Engineer: How does a small helical protein grip a site made of strands and loops, where aromatic side chains lie among polar groups and backbone? The target is a DUF3224 domain-containing protein from Actinomycetes.

Target sequence: MRAESTFAVTAFEPIDYTSPITTGSPVGFAFMDKQFDGALIGRARTQFTSAFDPQTGVGTYVAMESFEGTLDGRRGAFNLAHSATTTGSDRLHPLVVIVPGSGTEELAGLTGTGQIAVHSDGTHRLSLDYELAAPTS

Starting 74-residue minibinder: DDDDEVVRELRRLIRLFVRLEQEARKLKGRERRRVRRKIKKLFKVIYLYYKKYPGNPRIRRNVAAFYFAFRFIF

Co-folded model of the target and the binder:
């Protein structure tokens, strides 16, 4: 099954953490809140870590995200892991995966993969290719 | 101290940025363009913190994480 959603960041809260190891790019940690609309309707809380150089535009992020709301009308929650690398204007090595076993309520047994895209107007989209366990009688 | 104050101000600017982004999504026409101009200016001001405080790891990491989140990928 395929789900198309948009989302907006509704909070961004950097965490006061300094890595004990200095590298060529600063490592950051932040919490985010997101609001989803479309096939996903609800909110998410994201743990976001990154190493990124704002001068070159090069870096990698890794996120663990918990969603709560509805997916195609089914109520529940699930976790989404995602990451990507950029060398300036690209999106390399993308990972978007529904964490197996994380679905609750009507989303129990949810699995899948996805994509995150940013449009030129700054709109963020999440596409999911997902499966639910087939009902048994 | 002065470093704590700068970090607090940066965090305040980041919160303002997020609030203005949400506001702009609800507006149309001239009002939306006015808010988007504020957002563009604020985005640049936040980047200037990265350049102004190169020896402050708290500033460097917060600006870098913010920029990645809102400009490039998340």
């Amino acid at each position: 099954m395929r789900a198309e959603s948009t989302f907006a960041v509704t909070a961004f809260e950097p965490i006061d953490y300094t890595s004990p190891i200095t590298t060529g790019s600063p490592v950051g940690f932040a919490f985010m809140d997101k609001q989803f609309d479309g096939a996903l309707i609800g909110r998410a809380r994201t743990q976001f870590t990154s190493a990124f150089d704002p001068q070159t535009g090069v870096g990698t992020y890794v996120a663990m995200e918990s969603f709560e709301g509805t997916l195609d009308g089914r109520r529940g929650a699930f976790n989404l892991a995602h990451s990507a690398t950029t060398t300036g204007s690209d999106r390399l090595h993308p990972l978007v995966v529904i964490v197996p076993g994380s679905g609750t309520e009507e989303l129990a047994g949810l699995t899948g993969t996805g994509q995150i895209a940013v449009h030129s107007d700054g709109t963020h989209r999440l596409s999911l290719d997902y499966e639910l366990a087939a009902p048994t009688s | 101290d002065d470093d704590d104050e700068v970090v607090r101000e940066l965090r305040r600017l980041i919160r303002l940025f997020v609030r203005l982004e949400q506001e702009a999504r609800k507006l149309k026409g001239r009002e939306r363009r006015r808010v988007r101009r504020k957002i563009k200016k604020l985005f640049k001001v936040i980047y200037l913190y990265y350049k102004k405080y190169p020896g402050n790891p708290r500033i460097r990491r917060n600006v870098a994480a913010f920029y990645f989140a809102f400009r490039f990928i998340f």

Analyst: It has to balance nonpolar fit against hydrogen bonding. Every structure and outcome here is computed, not measured in an assay. Each mutant is compared with the baseline, the best design so far.

Engineer: Does V18F with F66I favour binding or disfavour it?

Analyst: Strongly disfavours it, in the prediction. In the binder's first helix, Val18 touches target Thr10, whereas phenylalanine spreads from Val9 to Phe12. Binder position 66 keeps target Phe12, but Arg11 loses its hydrogen bond to the target's Pro14 backbone. The ring may displace the helix.

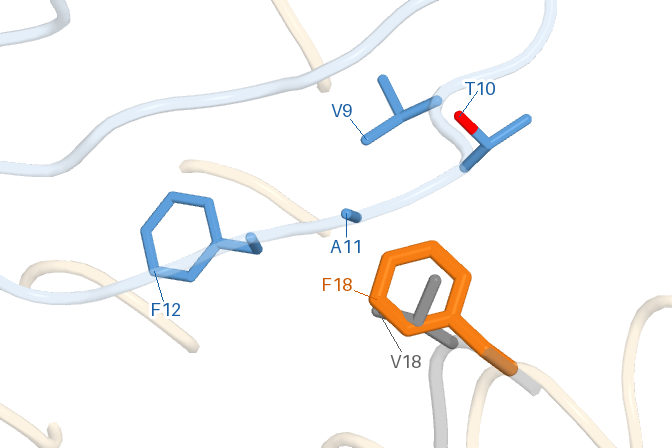
V18F beside target Val9 to Phe12, with the old side chain gray, the new one orange and target residues blue. Here and below, any dashes link polar atoms that lie close in one sampled model; the discussion ignores those that don't recur across predictions.

Engineer: So if I introduce F68L and F72M, does binding go down?

Analyst: No, it is predicted to go up, and this becomes the baseline. In the binder's third helix, Leu68 covers less than the ring did but retains target Phe52, Thr60 and Tyr61. Met72 trades target Phe52 and Gly88 for Tyr61, Ala84, Thr86 and Arg91. These slimmer side chains may fit better together.

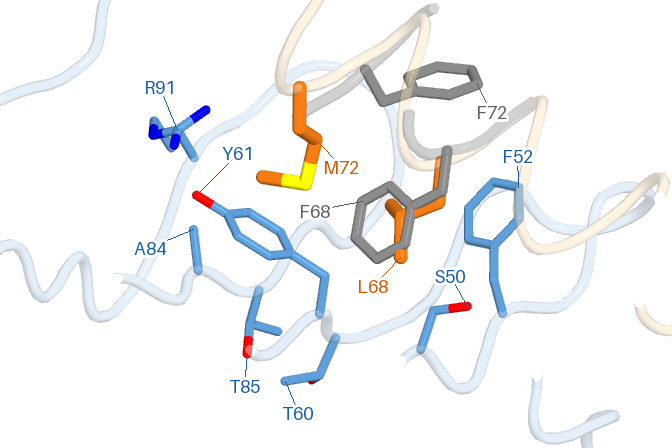
F68L and F72M with target Phe52, Tyr61, Ala84 and Arg91.

Engineer: Predict the outcome of R25H and I73G on complex formation.

Analyst: It is predicted to be disfavoured. Binder His25 gains a hydrogen bond to target Asp37, but Gly73 gives up isoleucine's contact with target Met32 and Tyr61. Losing that nonpolar bulk plausibly outweighs the gain.

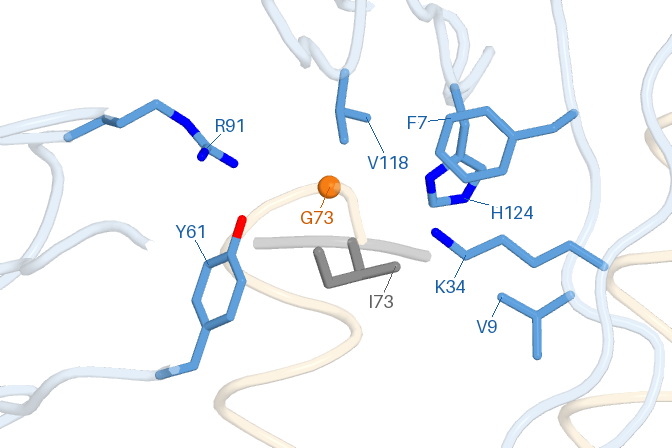
I73G with target Phe7, Tyr61, Val118 and His124.

Engineer: How does binding shift, if at all, with N62F and Y67M?

Analyst: Upward, as modelled, so both are carried forward. Binder Asn62 meets only target Pro14, while phenylalanine also lies along Ile15 and Asp16. Binder Met67 keeps target Phe52 and adds Pro54. Either could help by covering more nonpolar surface.

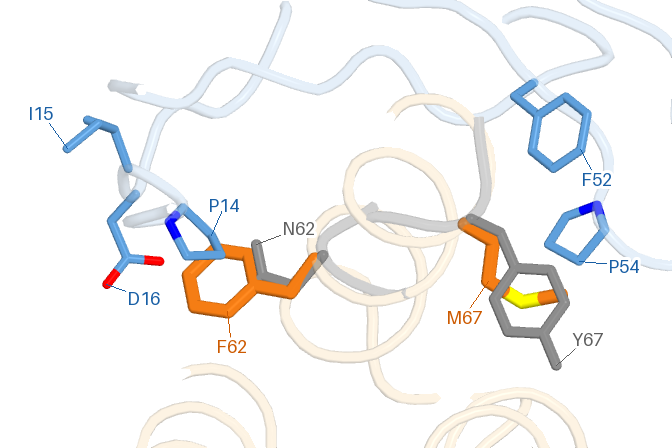
N62F and Y67M with target Pro14, Ile15, Asp16, Phe52 and Pro54.

Engineer: Do Y50M, F62N and A64S together favour binding?

Analyst: They are predicted to disfavour it. Met50, in the binder's second helix, loses target Gln55, and Asn62 retreats to Pro14. Binder Ser64 gains a hydrogen bond to the target's Phe52 backbone but leaves Pro26. That bond apparently cannot offset the lost coverage.

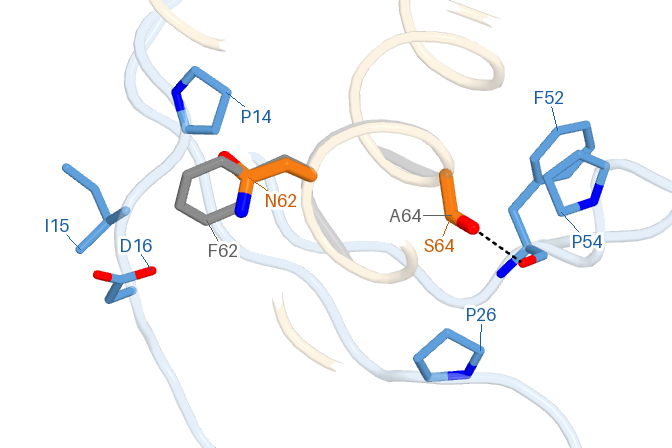
A64S and F62N with target Pro14, Pro26, Phe52 and Pro54.

Engineer: If I introduce L68E and F74M, does binding go down?

Analyst: Yes, predicted binding drops. Binder Met74 preserves the terminal phenylalanine's contacts. Binder Glu68 adds hydrogen bonds to the target backbone at Thr60 and Tyr61, but places a charge among aromatic rings, where shedding water is probably costly.

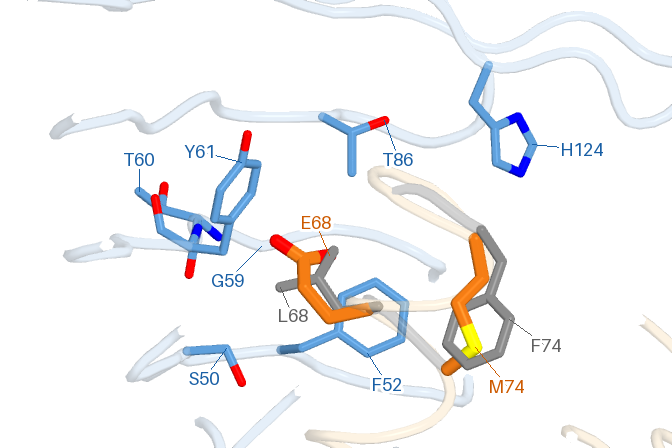
L68E and F74M with target Phe52, Thr60, Tyr61 and His124.

Engineer: Predict the outcome of Q22E and R61G.

Analyst: Complex formation is predicted to be about unaffected, and the baseline stays. Binder Glu22 leaves target Thr10. Gly61 forfeits arginine's salt bridge to target Asp16 and hydrogen bonds to Tyr17 and Thr18. Those bonds may be worth little in competition with water.

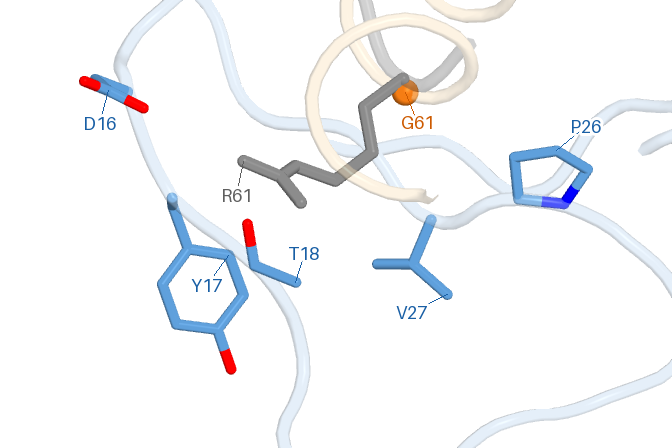
R61G with target Asp16, Tyr17, Thr18, Pro26 and Val27.

Engineer: How does binding shift with V18H and L68M?

Analyst: Sharply downward, in the prediction. Binder His18 extends to target Ala11 and Phe12, and Met68 adds Phe48, Gly59 and Thr86. Meanwhile binder Gln22 and Ala64 lose target Thr10 and Phe52, respectively. The extra contacts may reflect crowding.

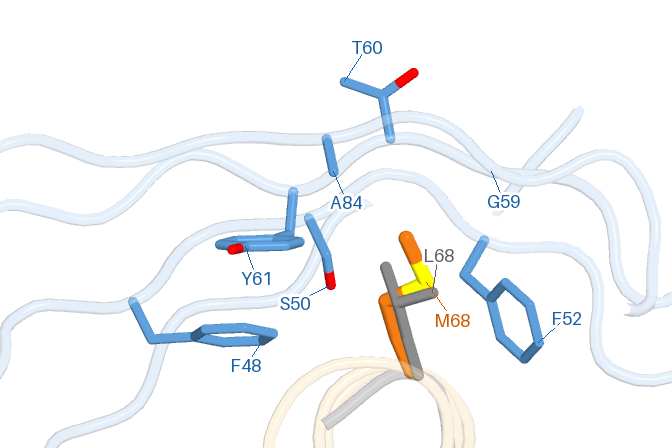
L68M with target Phe48, Ser50, Phe52 and Tyr61.

Engineer: Do Q22Y, R60L and F62W favour binding or disfavour it?

Analyst: Neither, the prediction suggests, so the baseline stands. Binder Tyr22 adds target Ala8, and Leu60 settles against Pro26 and Pro54, which arginine hardly engages. Binder Trp62 keeps only target Pro14. Gains and losses may cancel.

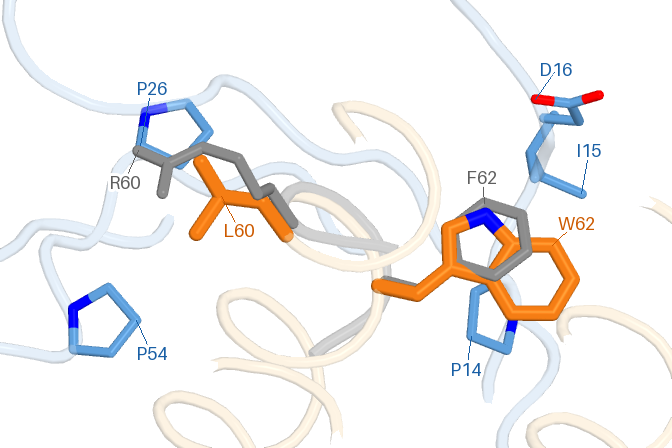
F62W and R60L with target Pro14, Ile15, Asp16, Pro26 and Pro54.

Engineer: With R58K and R71N, does binding go down?

Analyst: Yes, it is expected to drop. Binder Lys58 preserves the salt bridge to target Asp16. Asn71, however, loses arginine's contact with target Thr86 and its hydrogen bond to the Gly88 backbone. Asparagine is probably too short to reach.

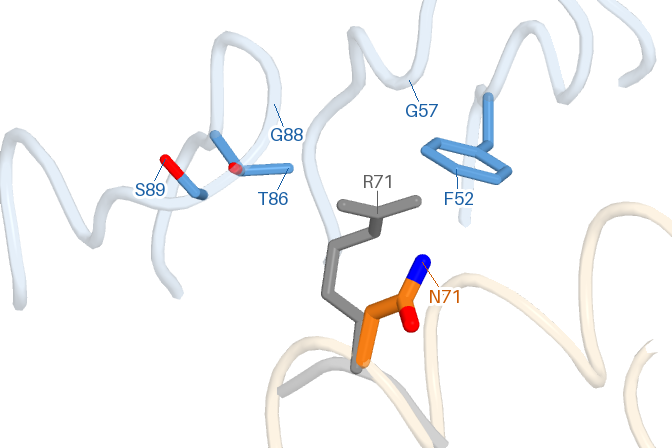
R71N with target Phe52, Thr86 and Gly88.

Engineer: Predict the outcome of F62M and F74L.

Analyst: The complex is predicted to be disfavoured. Binder Met62 loses target Ile15 and Asp16, while Leu74 trades Phe12 for contact with Phe7. Tryptophan at binder position 62 loses the same neighbours without a net penalty, so aromatic character may matter, or Leu74 may be responsible.

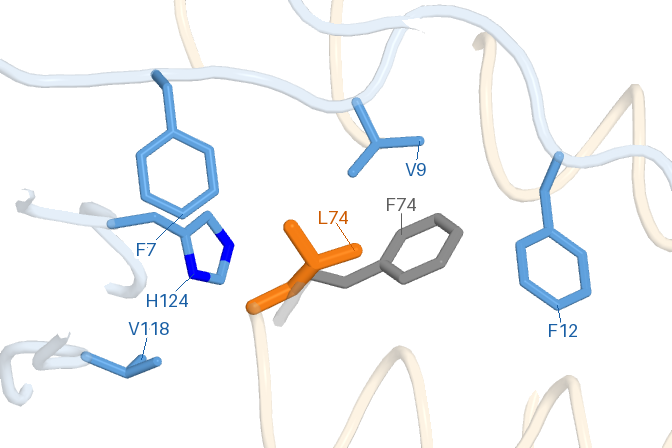
F74L with target Phe7, Val9, Phe12 and His124.

Engineer: How does binding shift with V18L and R25H?

Analyst: Downward, as computed. Binder Leu18 exchanges target Thr10 for Val9, Ala11 and Phe12, and His25 loses arginine's contact with Ala8. Every larger residue at binder position 18 accompanies a decline, suggesting limited room, though none appears alone.

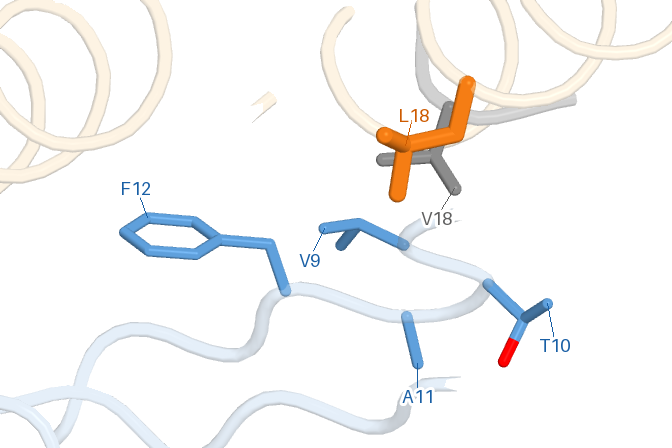
V18L with target Val9, Thr10, Ala11 and Phe12.

Engineer: Do R11N and I14Q favour binding?

Analyst: The prediction disfavours them. Binder Asn11 loses the hydrogen bond to the target's Pro14 backbone, and Gln14 keeps Phe12 but leaves Pro14. Arginine's reach and isoleucine's nonpolar surface probably suit this stretch better.

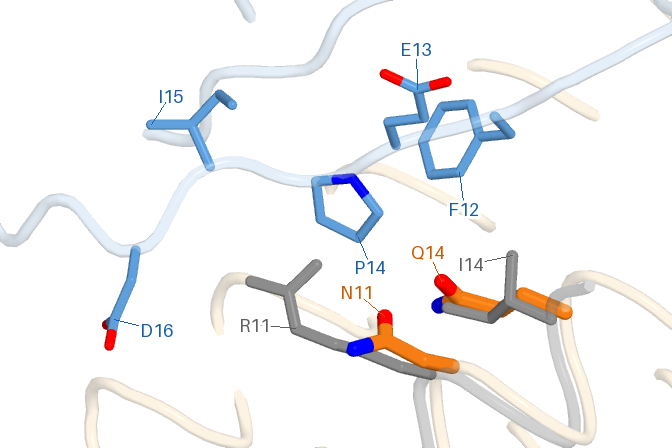
I14Q and R11N with target Phe12, Glu13 and Pro14.

Engineer: If I introduce Y50W, R61I and F66P, does binding go down?

Analyst: No, predicted binding rises, and all three enter the baseline. Binder Trp50 keeps target Pro54 and exchanges Gln55 for Pro26 and Asp53. Ile61 replaces arginine's polar bonds with contact against target Pro26 and Gly28. Binder Pro66 still meets target Phe12, although proline usually strains a helix. Covering target Pro26 may help, but no substitution can be credited alone.

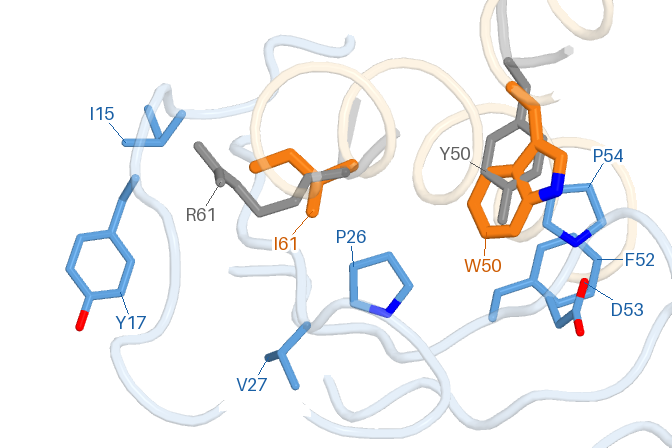
R61I and Y50W with target Tyr17, Pro26, Asp53 and Pro54.

Engineer: Predict the outcome of I61R and I73G.

Analyst: Complex formation is predicted to be heavily disfavoured. Binder Arg61 bonds to the target's Val27 backbone but leaves Pro26 and Gly28. Gly73 retains a backbone hydrogen bond to target His124 while losing Phe7, Met32 and Tyr61. Backbone bonding seems unable to replace nonpolar filling.

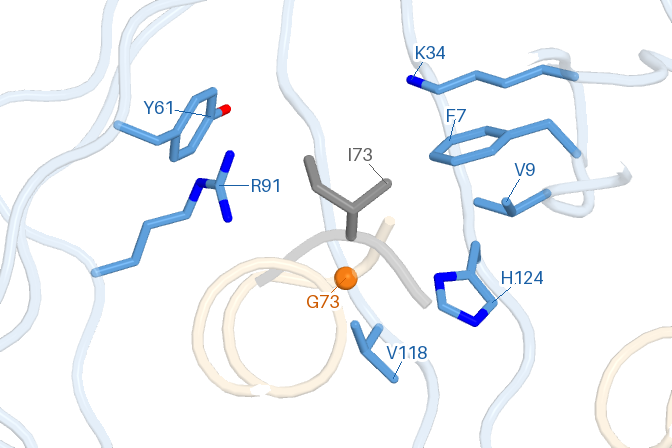
I73G with target Phe7, Tyr61 and His124.

Engineer: How does binding shift with R71K and I73G?

Analyst: Downward, in the model. Binder Lys71 keeps the hydrogen bond to target Gly88, though it loses a backbone bond to His124. Gly73 again abandons target Phe7, Met32 and Tyr61, making it the likelier cause.

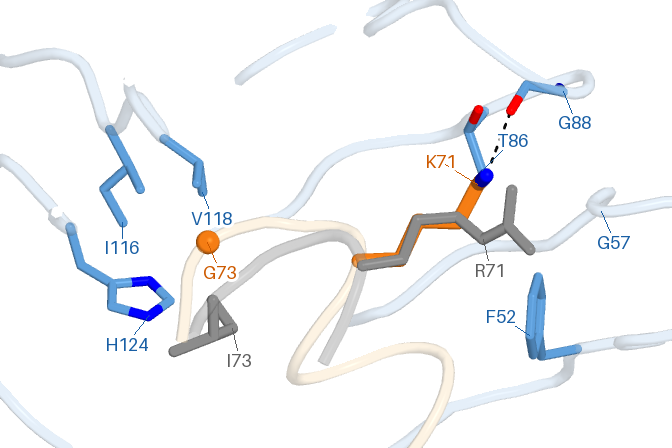
I73G and R71K with target Phe52, Gly88, Val118 and His124.

Engineer: Do I61R and A64N favour binding?

Analyst: They are expected to disfavour it. Binder Arg61 and Asn64 form hydrogen bonds to the target backbone at Tyr17 and Phe52, but lose Pro26 and Pro54, respectively. Exchanging proline contacts for polar bonds looks like a poor trade.

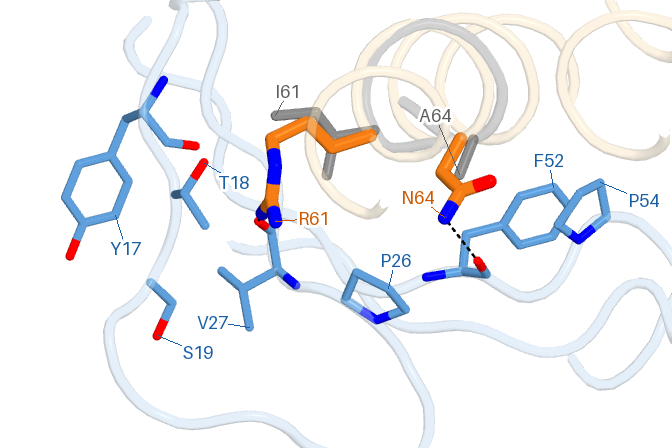
I61R and A64N with target Tyr17, Pro26, Phe52 and Pro54.

Engineer: With M72Q and I73H, does binding go down?

Analyst: Yes, the prediction is a drop. Neither new residue keeps a stable contact, whereas binder Met72 and Ile73 flank target Tyr61 and bond through their backbones to His124. Polar side chains may prefer water to this patch.

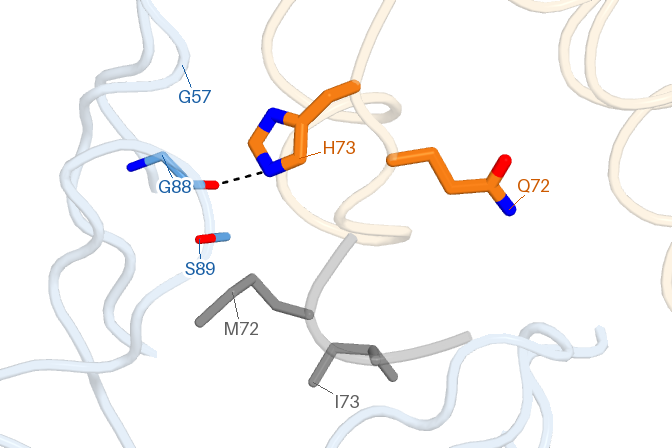
I73H and M72Q with target Gly57, Gly88 and Ser89, the old binder overlaid on the new pose.

Engineer: Predict the outcome of I61R and F74V.

Analyst: It is predicted to be strongly unfavourable. Binder Arg61 bonds to target Tyr17 and Thr18 but leaves Pro26. Val74 keeps target Val9, loses Phe12 and gains a backbone bond to His124, while binder Met72 loses its own. Reduced nonpolar cover may contribute, but the contacts do not explain so large a fall.

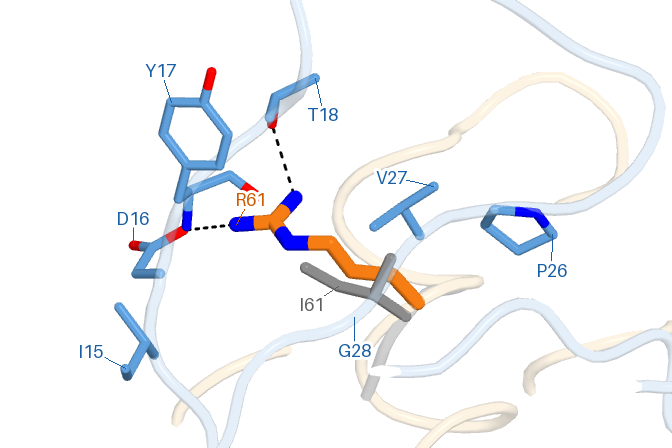
I61R with target Tyr17, Thr18, Pro26, Val27 and Gly28.

Engineer: Which design comes out best overall?

Analyst: The one carrying Y50W, R61I, N62F, F66P, Y67M, F68L and F72M. It is predicted to bind far better than the start, with a confidently modelled interface.

Final sequence: DDDDEVVRELRRLIRLFVRLEQEARKLKGRERRRVRRKIKKLFKVIYLYWKKYPGNPRIRIFVAAPMLAFRMIF

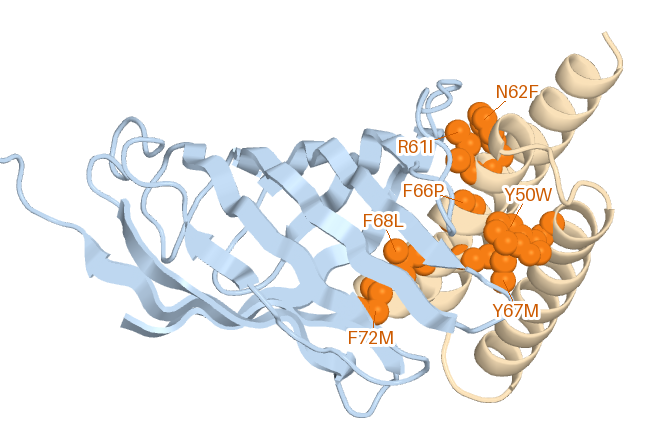
The final complex, with the target pale blue, the binder pale orange and side chains that differ from the start as orange spheres.

Engineer: What does this target want from a binder?

Analyst: The predictions favour a closely fitted nonpolar face, though grouped substitutions leave individual roles uncertain. Binder Leu68, Met72 and Ile73 surround target Tyr61, with Ala64 and Met67 against Phe52 and Pro54. Aromatic Trp50 and branched Ile61 cover target Pro26. Binder Phe62 lies against target Pro14, and Phe74 against Val9 and Phe12.

At the edges, they favour compact binder Val18, nonpolar Ile14, and the long reach of Arg11 and Arg71 to target backbone. They argue against enlarging binder position 18, putting glycine at 73, replacing Phe74, or introducing polar side chains at 64, 68, 72 and 73, even where a new hydrogen bond forms.